Engineer: The target is a DUF3718 domain-containing protein from Colwelliaceae, possibly just one domain of it, and the binder is a nanobody.

Target sequence: MNTFKLFTTTAMTCSVLSIVSFSSYAMDKHIETALIDVCKSTLTNNVTKYQKTADSYNLRNKIVAMKVMCNGEDIITFAQKYGANKTAARLEGSISGKVNIIDVAAIEKINVNFQL

Starting nanobody: EVQLVESGGGVVQPGGSLRLSCAASGFTVSDAALYWYRQAAGIERELIAYILGLDDAIYVDSVKGRFTISRDNSENTMYLQMNSLRAEDTGLYYCARIGLIFDEDTGKLVPYTHWGQGTLVTVSS

Folding the sequences together gives this model.
């Protein structure tokens, strides 16, 4: 049915959209705000301020270093780009040990976008 | 052990003001990111404002310029000063502490929330 196809296409686009990932795609607001806070805290170049922020969300530095992207860049590169070398070094130190290849492959990065 | 207790709600006319309090125990308010939510009847709780570990306060557009978050470390309490109240501000107001859990099996971050019991704000003429 052409009309049904149009509705089904919209619904199928909506099925694609109903990829109900709609709620999962929207990323939980709490995760988004937490990671924006963490990203911004690295730019302070103050290790104590960064660490208090990460700790307030119960985020280990290794997880932050491996999983968080800020404005399209991994958080270490992001911090280095803006001259925050002390906080970047803290994060680099958290992953300087052996990294299991399976662990790396399984880690989905999360990107947050925000105004500087 | 984490507890949050809201207070300061009440009935107020449009254009009026209220100050809500969120008294915390089991953690120090100056070390945690803290959130204000509200819930109108028949709607899910919505985030309206929060204050981060850098003392940055962020507000949704509908309250920006009218609401102000602050903390008082000596009372271990967060506040929400609400000015220029409107009928659409009516609802239950909750404070929350939000943390994340890394699920090593899925590689995903999972949020968890400590809620208070809420304080009712009614804006009516």
């Amino acid at each position: 049915m052409n009309t049904f196809k149009l509705f089904t296409t919209t619904a199928m686009t909506c099925s694609v959209l109903s990829i109900v990932s709609f709620s999962s795609y929207a990323m939980d607001k709490h995760i988004e705000t937490a990671l924006i806070d963490v990203c911004k805290s690295t730019l302070t170049n103050n290790v104590t301020k960064y660490q208090k922020t990460a700790d307030s969300y119960n985020l280990r530095n290794k997880i932050v270093a491996m999983k968080v992207m800020c404005n399209g860049e991994d958080i270490i590169t992001f911090a280095q780009k803006y001259g925050a070398n002390k906080t970047a070094a803290r994060l680099e130190g958290s992953i300087s040990g052996k990294v299991n290849i399976i662990d790396v492959a399984a880690i989905e990065k999360i990107n947050v976008n925000f105004q500087l | 052990e984490v507890q949050l207790v809201e207070s300061g709600g009440g009935v107020v006319q449009p254009g009026g003001s209220l100050r809500l309090s969120c008294a915390a125990s089991g953690f120090t308010v100056s070390d945690a990111a803290l959130y204000w939510y509200r819930q109108a009847a028949g709607i899910e709780r919505e985030l309206i404002a929060y204050i981060l570990g850098l003392d940055d306060a962020i507000y949704v557009d509908s309250v920006k310029g009218r609401f102000t978050i602050s903390r008082d470390n000596s009372e271990n309490t967060m506040y929400l000063q609400m000015n220029s109240l409107r009928a659409e501000d009516t609802g239950l107001y909750y404070c929350a502490r939000i943390g994340l859990i890394f699920d090593e099996d899925t590689g995903k971050l999972v949020p968890y929330t400590h809620w208070g019991q809420g304080t009712l704000v009614t804006v009516s003429s």

Where do they meet?

Analyst: At a largely helical site. Target H30, I31 and T33 lie along one helix, and Y57 leads into a loop carrying N58, L59 and R60. Numbering runs sequentially along each chain, without an antibody scheme. Both the structures and the effects on binding are computed rather than measured.

Engineer: What does L52→S/I98→P, in CDR2 and CDR3, do?

Analyst: Predicted binding is essentially unchanged, so the start remains the parent sequence. Serine only grazes target D37, where leucine rested, while proline keeps isoleucine's contact with target H30 and adds target Y57. A loss and a gain may cancel.

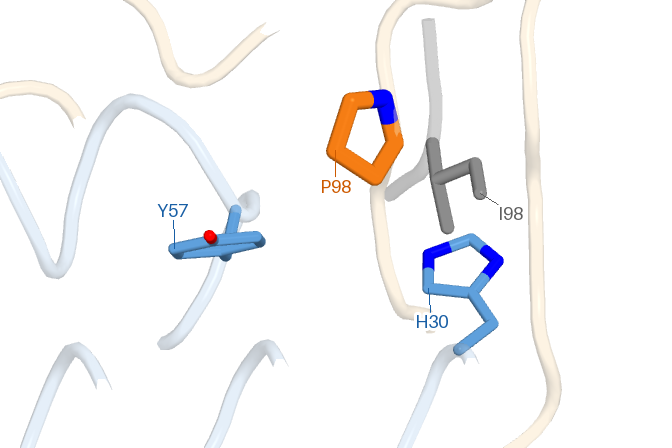
I98→P beside target H30 and Y57, with the old side chain gray, the new one orange and target residues blue. Throughout, dashed lines are the polar contacts of just the one model drawn; the description keeps to bonds found in a majority of the models.

Engineer: And L54→G/D56→I, both in CDR2?

Analyst: This variant is expected to enhance affinity and becomes the parent sequence. Position 54 gives up target K40, T44 and K49 and just brushes K52. Position 56, previously without a steady partner, lightly touches target K49 and T53. Binder A33 gains a backbone hydrogen bond with target S56, and binder Y50 bonds to target D37, although binder Y35 loses its bond to target T33. Removing the leucine may let the loops settle differently, but neither mutation is tested alone.

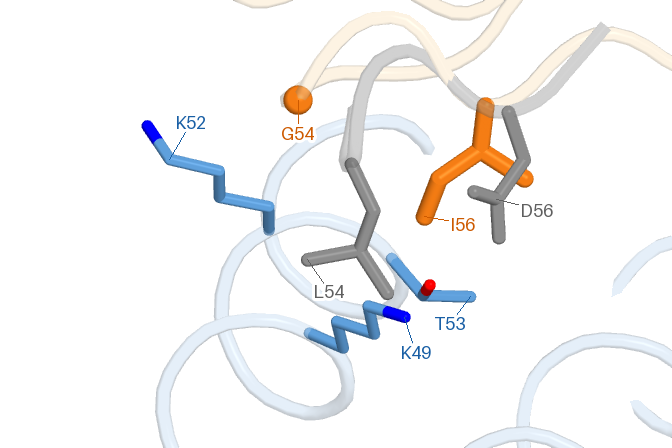
L54→G/D56→I near target K49, K52 and T53, with the old binder laid onto the new pose.

Engineer: What about L100→E/L109→V in CDR3?

Analyst: It is predicted to impair binding severely, and no reliable placement emerges. In the parent sequence, these leucines cover target I31, A34, L35, L59 and I110. Burying a charge in that greasy patch is probably costly, and the shorter valine may add to the loss.

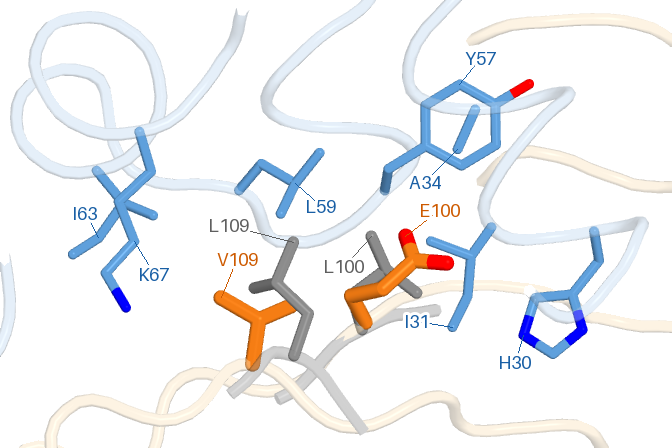
L100→E/L109→V with target I31, A34, L59 and K67.

Engineer: How does G107→Y in CDR3 fare?

Analyst: It comes out level in the prediction and is not kept. Either residue hydrogen-bonds to target K67 through its backbone, which may explain the indifference to the ring. Binder L52 picks up target T53 without evident benefit.

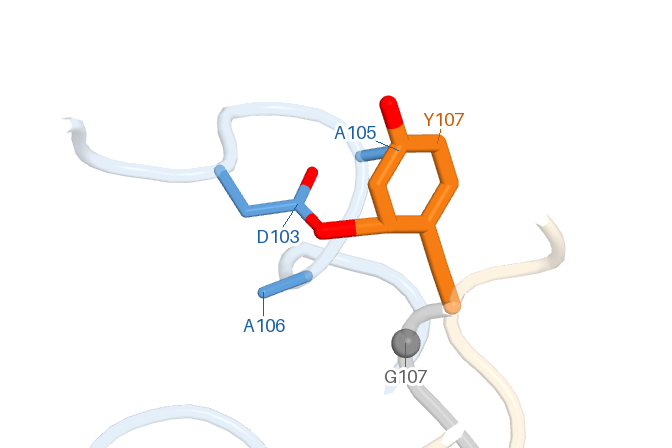
G107→Y near target D103, A105 and A106.

Engineer: And L100→Q/P111→Y, in the same loop?

Analyst: This is expected to be a much weaker binder. The pose shifts, and glutamine keeps the backbone bonds to target Y57 and N58 but loses leucine's contact with target I31. Tyrosine retains proline's partners, target D28 and I31, while bonding to D28 and reaching H30. A polar amide may suit the hydrophobic patch poorly, though losing proline's rigidity could also matter.

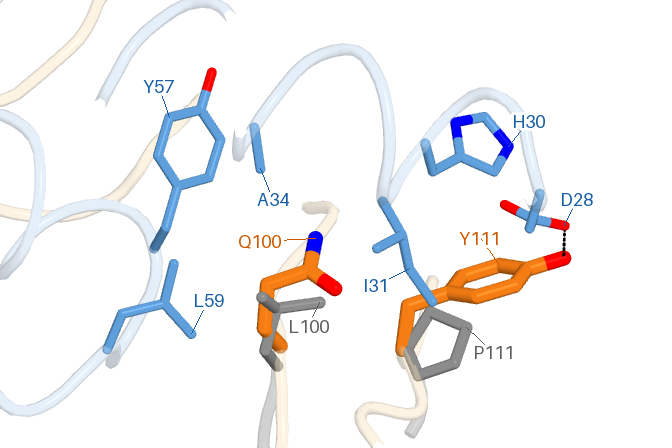
L100→Q/P111→Y with target D28, H30, I31 and L59, the old binder laid onto the new pose.

Engineer: What happens with A33→L/G53→W, in CDR1 and CDR2?

Analyst: The pair is predicted to destabilize the complex greatly, leaving its arrangement uncertain. Both original residues hydrogen-bond to target S56 through their backbones. Such a close approach probably leaves little room for larger side chains.

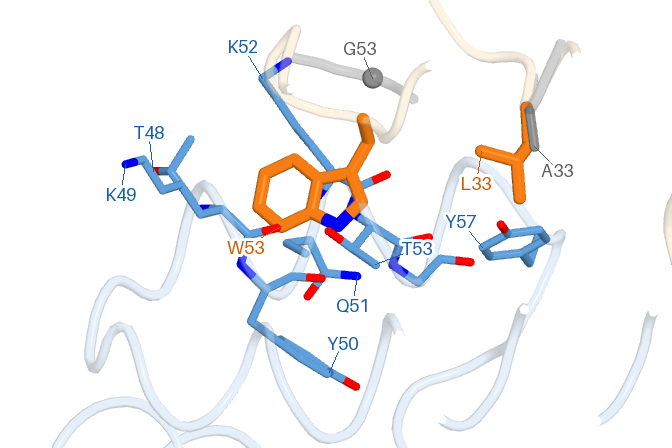
A33→L/G53→W laid onto the earlier pose, near target K52, T53 and Y57.

Engineer: What about I98→V alone, in CDR3?

Analyst: It is predicted to improve binding and joins the parent sequence. Valine rests against target H30 as isoleucine did, and binder T113 now touches and hydrogen-bonds to that histidine. Trimming a methyl group may let the loop fit more closely around the ring.

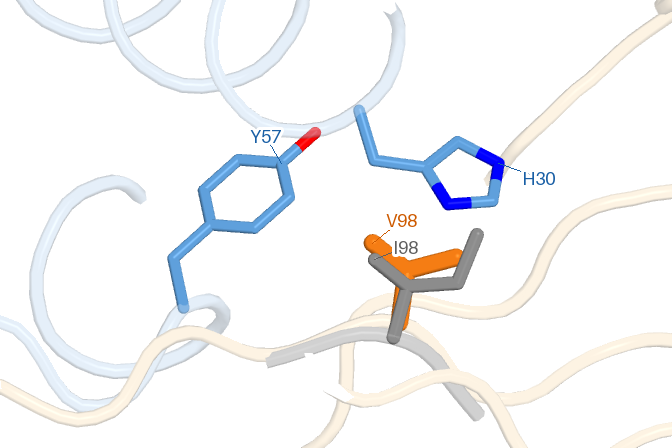
I98→V beside target H30 and Y57.

Engineer: And A33→S/L52→R, in CDR1 and CDR2?

Analyst: That variant comes out far behind in the prediction, with no dependable binding geometry. The alanine lay against target S56 and Y57, and the leucine against those and T53. A long, charged arginine may not fit there, or serine's hydroxyl may be poorly accommodated.

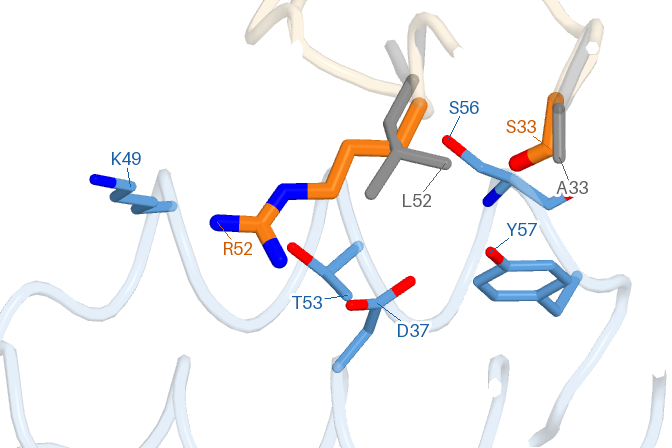
A33→S/L52→R laid onto the earlier pose, near target T53, S56 and Y57.

Engineer: What does G99→Q/D105→G do in CDR3?

Analyst: It is expected to be a stronger binder, and both mutations carry forward. Glycine 99 only skimmed target Y57, whereas glutamine lies against target N58. Position 105 has no steady contact before or after. Binder L52 also gains target D37, and framework W115 gains target H30. The added packing may help, but so might a more flexible loop.

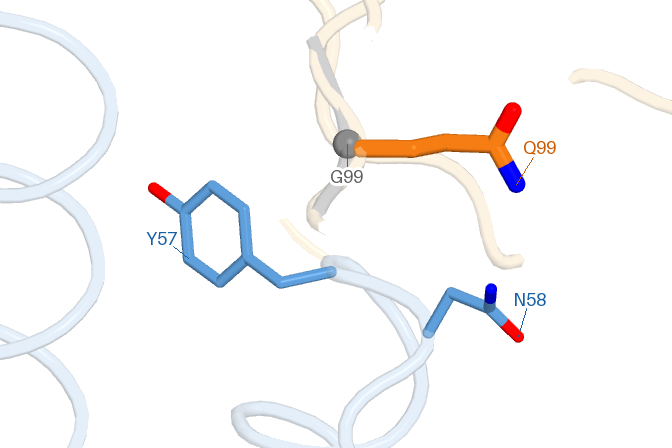
G99→Q beside target Y57 and N58.

Engineer: How about A33→W/T113→Q, in CDR1 and CDR3?

Analyst: It is expected to reduce affinity sharply, and the nanobody cannot be placed with confidence. Tryptophan probably overfills alanine's space against target S56 and Y57, while replacing threonine may disturb the hydrogen bond to target H30.

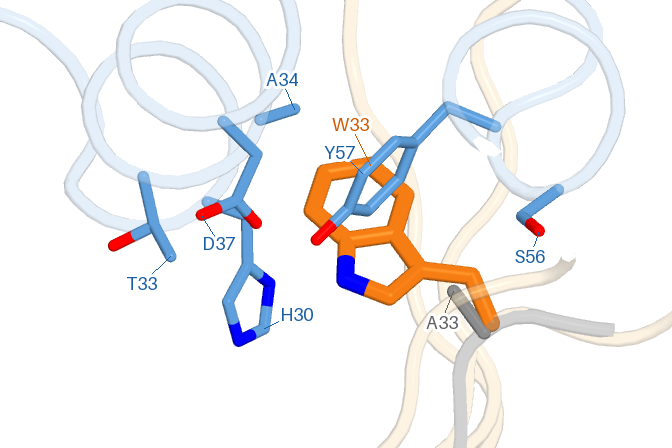
A33→W laid onto the earlier pose, near target S56 and Y57.

Engineer: And A32→R/L100→F, also in CDR1 and CDR3?

Analyst: This is predicted to impair binding greatly. Arginine, like alanine, makes only glancing contact around target S56. Phenylalanine keeps leucine's partners, but the pose moves, and binder L52, L109 and P111 lose target D37, L35 and D28, respectively. Shape may matter at 100 as well as hydrophobicity, though arginine could share the blame.

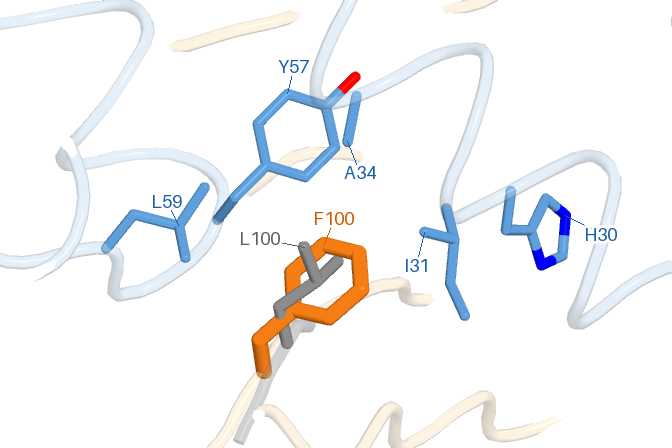
L100→F with target I31, A34, Y57 and L59, the old binder laid onto the new pose.

Engineer: What about G53→L by itself, in CDR2?

Analyst: It comes out behind in the prediction. Leucine reaches target K52 and T53, but glycine's backbone bond to target S56 disappears, as does binder A33's. New hydrogen bonds from binder Y35 and R97 apparently do not compensate. That suggests glycine permits the close backbone fit.

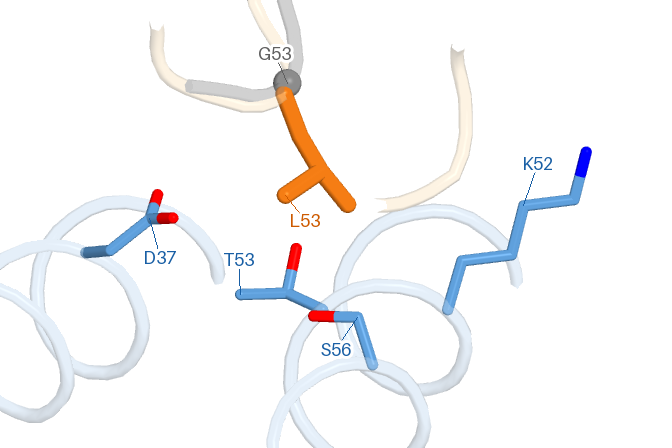
G53→L with target K52, T53 and S56, the old binder laid onto the new pose.

Engineer: And Y50→W/F102→L, in CDR2 and CDR3?

Analyst: Expected affinity stays about the same, and the parent sequence stands. Tryptophan still touches target T33 and bonds to D37, while leucine still meets target I63 and K67. Losses elsewhere include binder E104's salt bridge with target R60, so the contacts do not fully explain the tie.

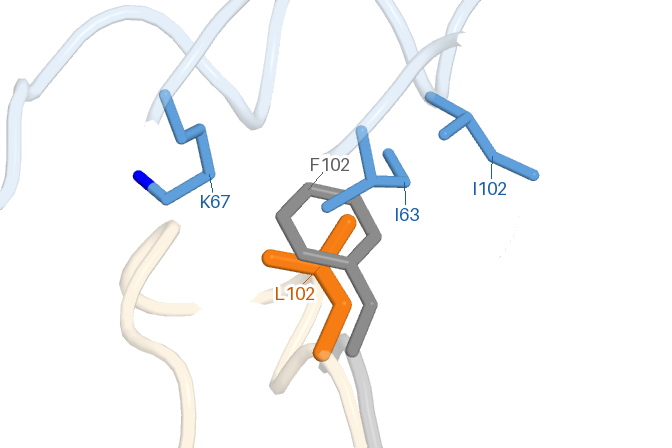
F102→L with target I63 and K67, the old binder laid onto the new pose.

Engineer: How does T113→E in CDR3 compare?

Analyst: It is predicted to leave the complex about as stable, and is not adopted. Glutamate preserves threonine's contact and hydrogen bond with target H30 but brings a negative charge near target D28. Repulsion may offset any benefit.

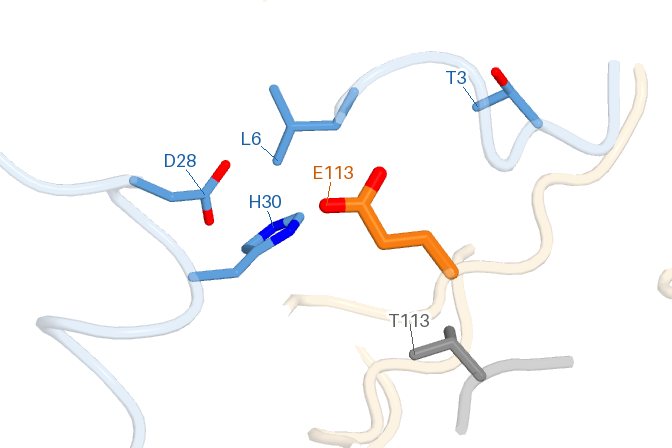
T113→E near target D28 and H30.

Engineer: What about Y35→E/G107→R, in CDR1 and CDR3?

Analyst: This variant is predicted to destabilize the complex severely. Tyrosine sat against target H30, T33 and Y57 and hydrogen-bonded to Y57, while glutamate scarcely reaches H30. Binder Y37, Y50 and L52 lose contacts too. Arginine keeps the backbone bond to target K67, so the missing ring is the likelier cause, although it is not isolated.

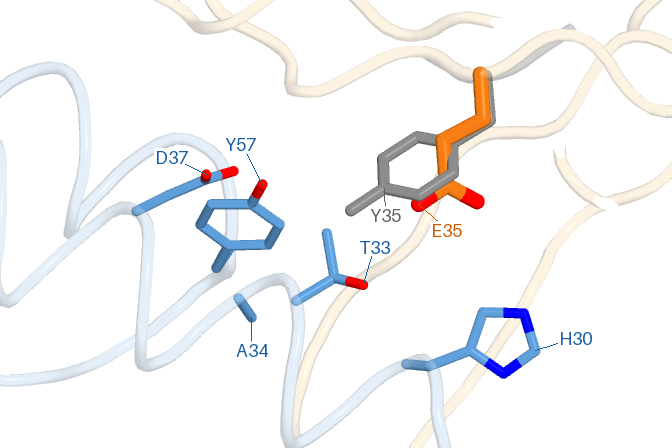
Y35→E with target H30, T33 and Y57.

Engineer: Which design is best overall?

Analyst: The one carrying L54→G/D56→I/I98→V/G99→Q/D105→G, which comes out far ahead of the start in the prediction and has a confidently modelled interface.

Final nanobody: EVQLVESGGGVVQPGGSLRLSCAASGFTVSDAALYWYRQAAGIERELIAYILGGDIAIYVDSVKGRFTISRDNSENTMYLQMNSLRAEDTGLYYCARVQLIFDEGTGKLVPYTHWGQGTLVTVSS

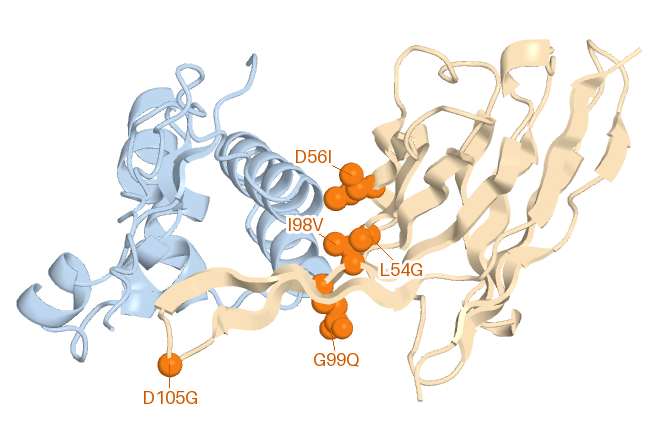
The final complex, with the target pale blue, the binder pale orange and side chains that differ from the start as orange spheres.

Engineer: So what does this target want from a binder?

Analyst: The predictions favor aliphatic side chains at binder 100 and 109, over the patch around target I31, L35 and L59. They favor small residues at binder 33 and 53, whose backbones bond to target S56. Around target H30, they favor a compact valine at binder 98, aromatic Y35, Y37 and W115, and a hydrogen-bonding partner at 113. The binder pairs G54 with I56 and Q99 with G105 are also favored, while positions 50, 102 and 107 tolerate some change.

They disfavor bulk at binder 33 or 53, polar or aromatic replacements at 100, and charge at 35 or 52. Only the warning at 53 rests on a lone mutation, so the others remain inferences from paired changes.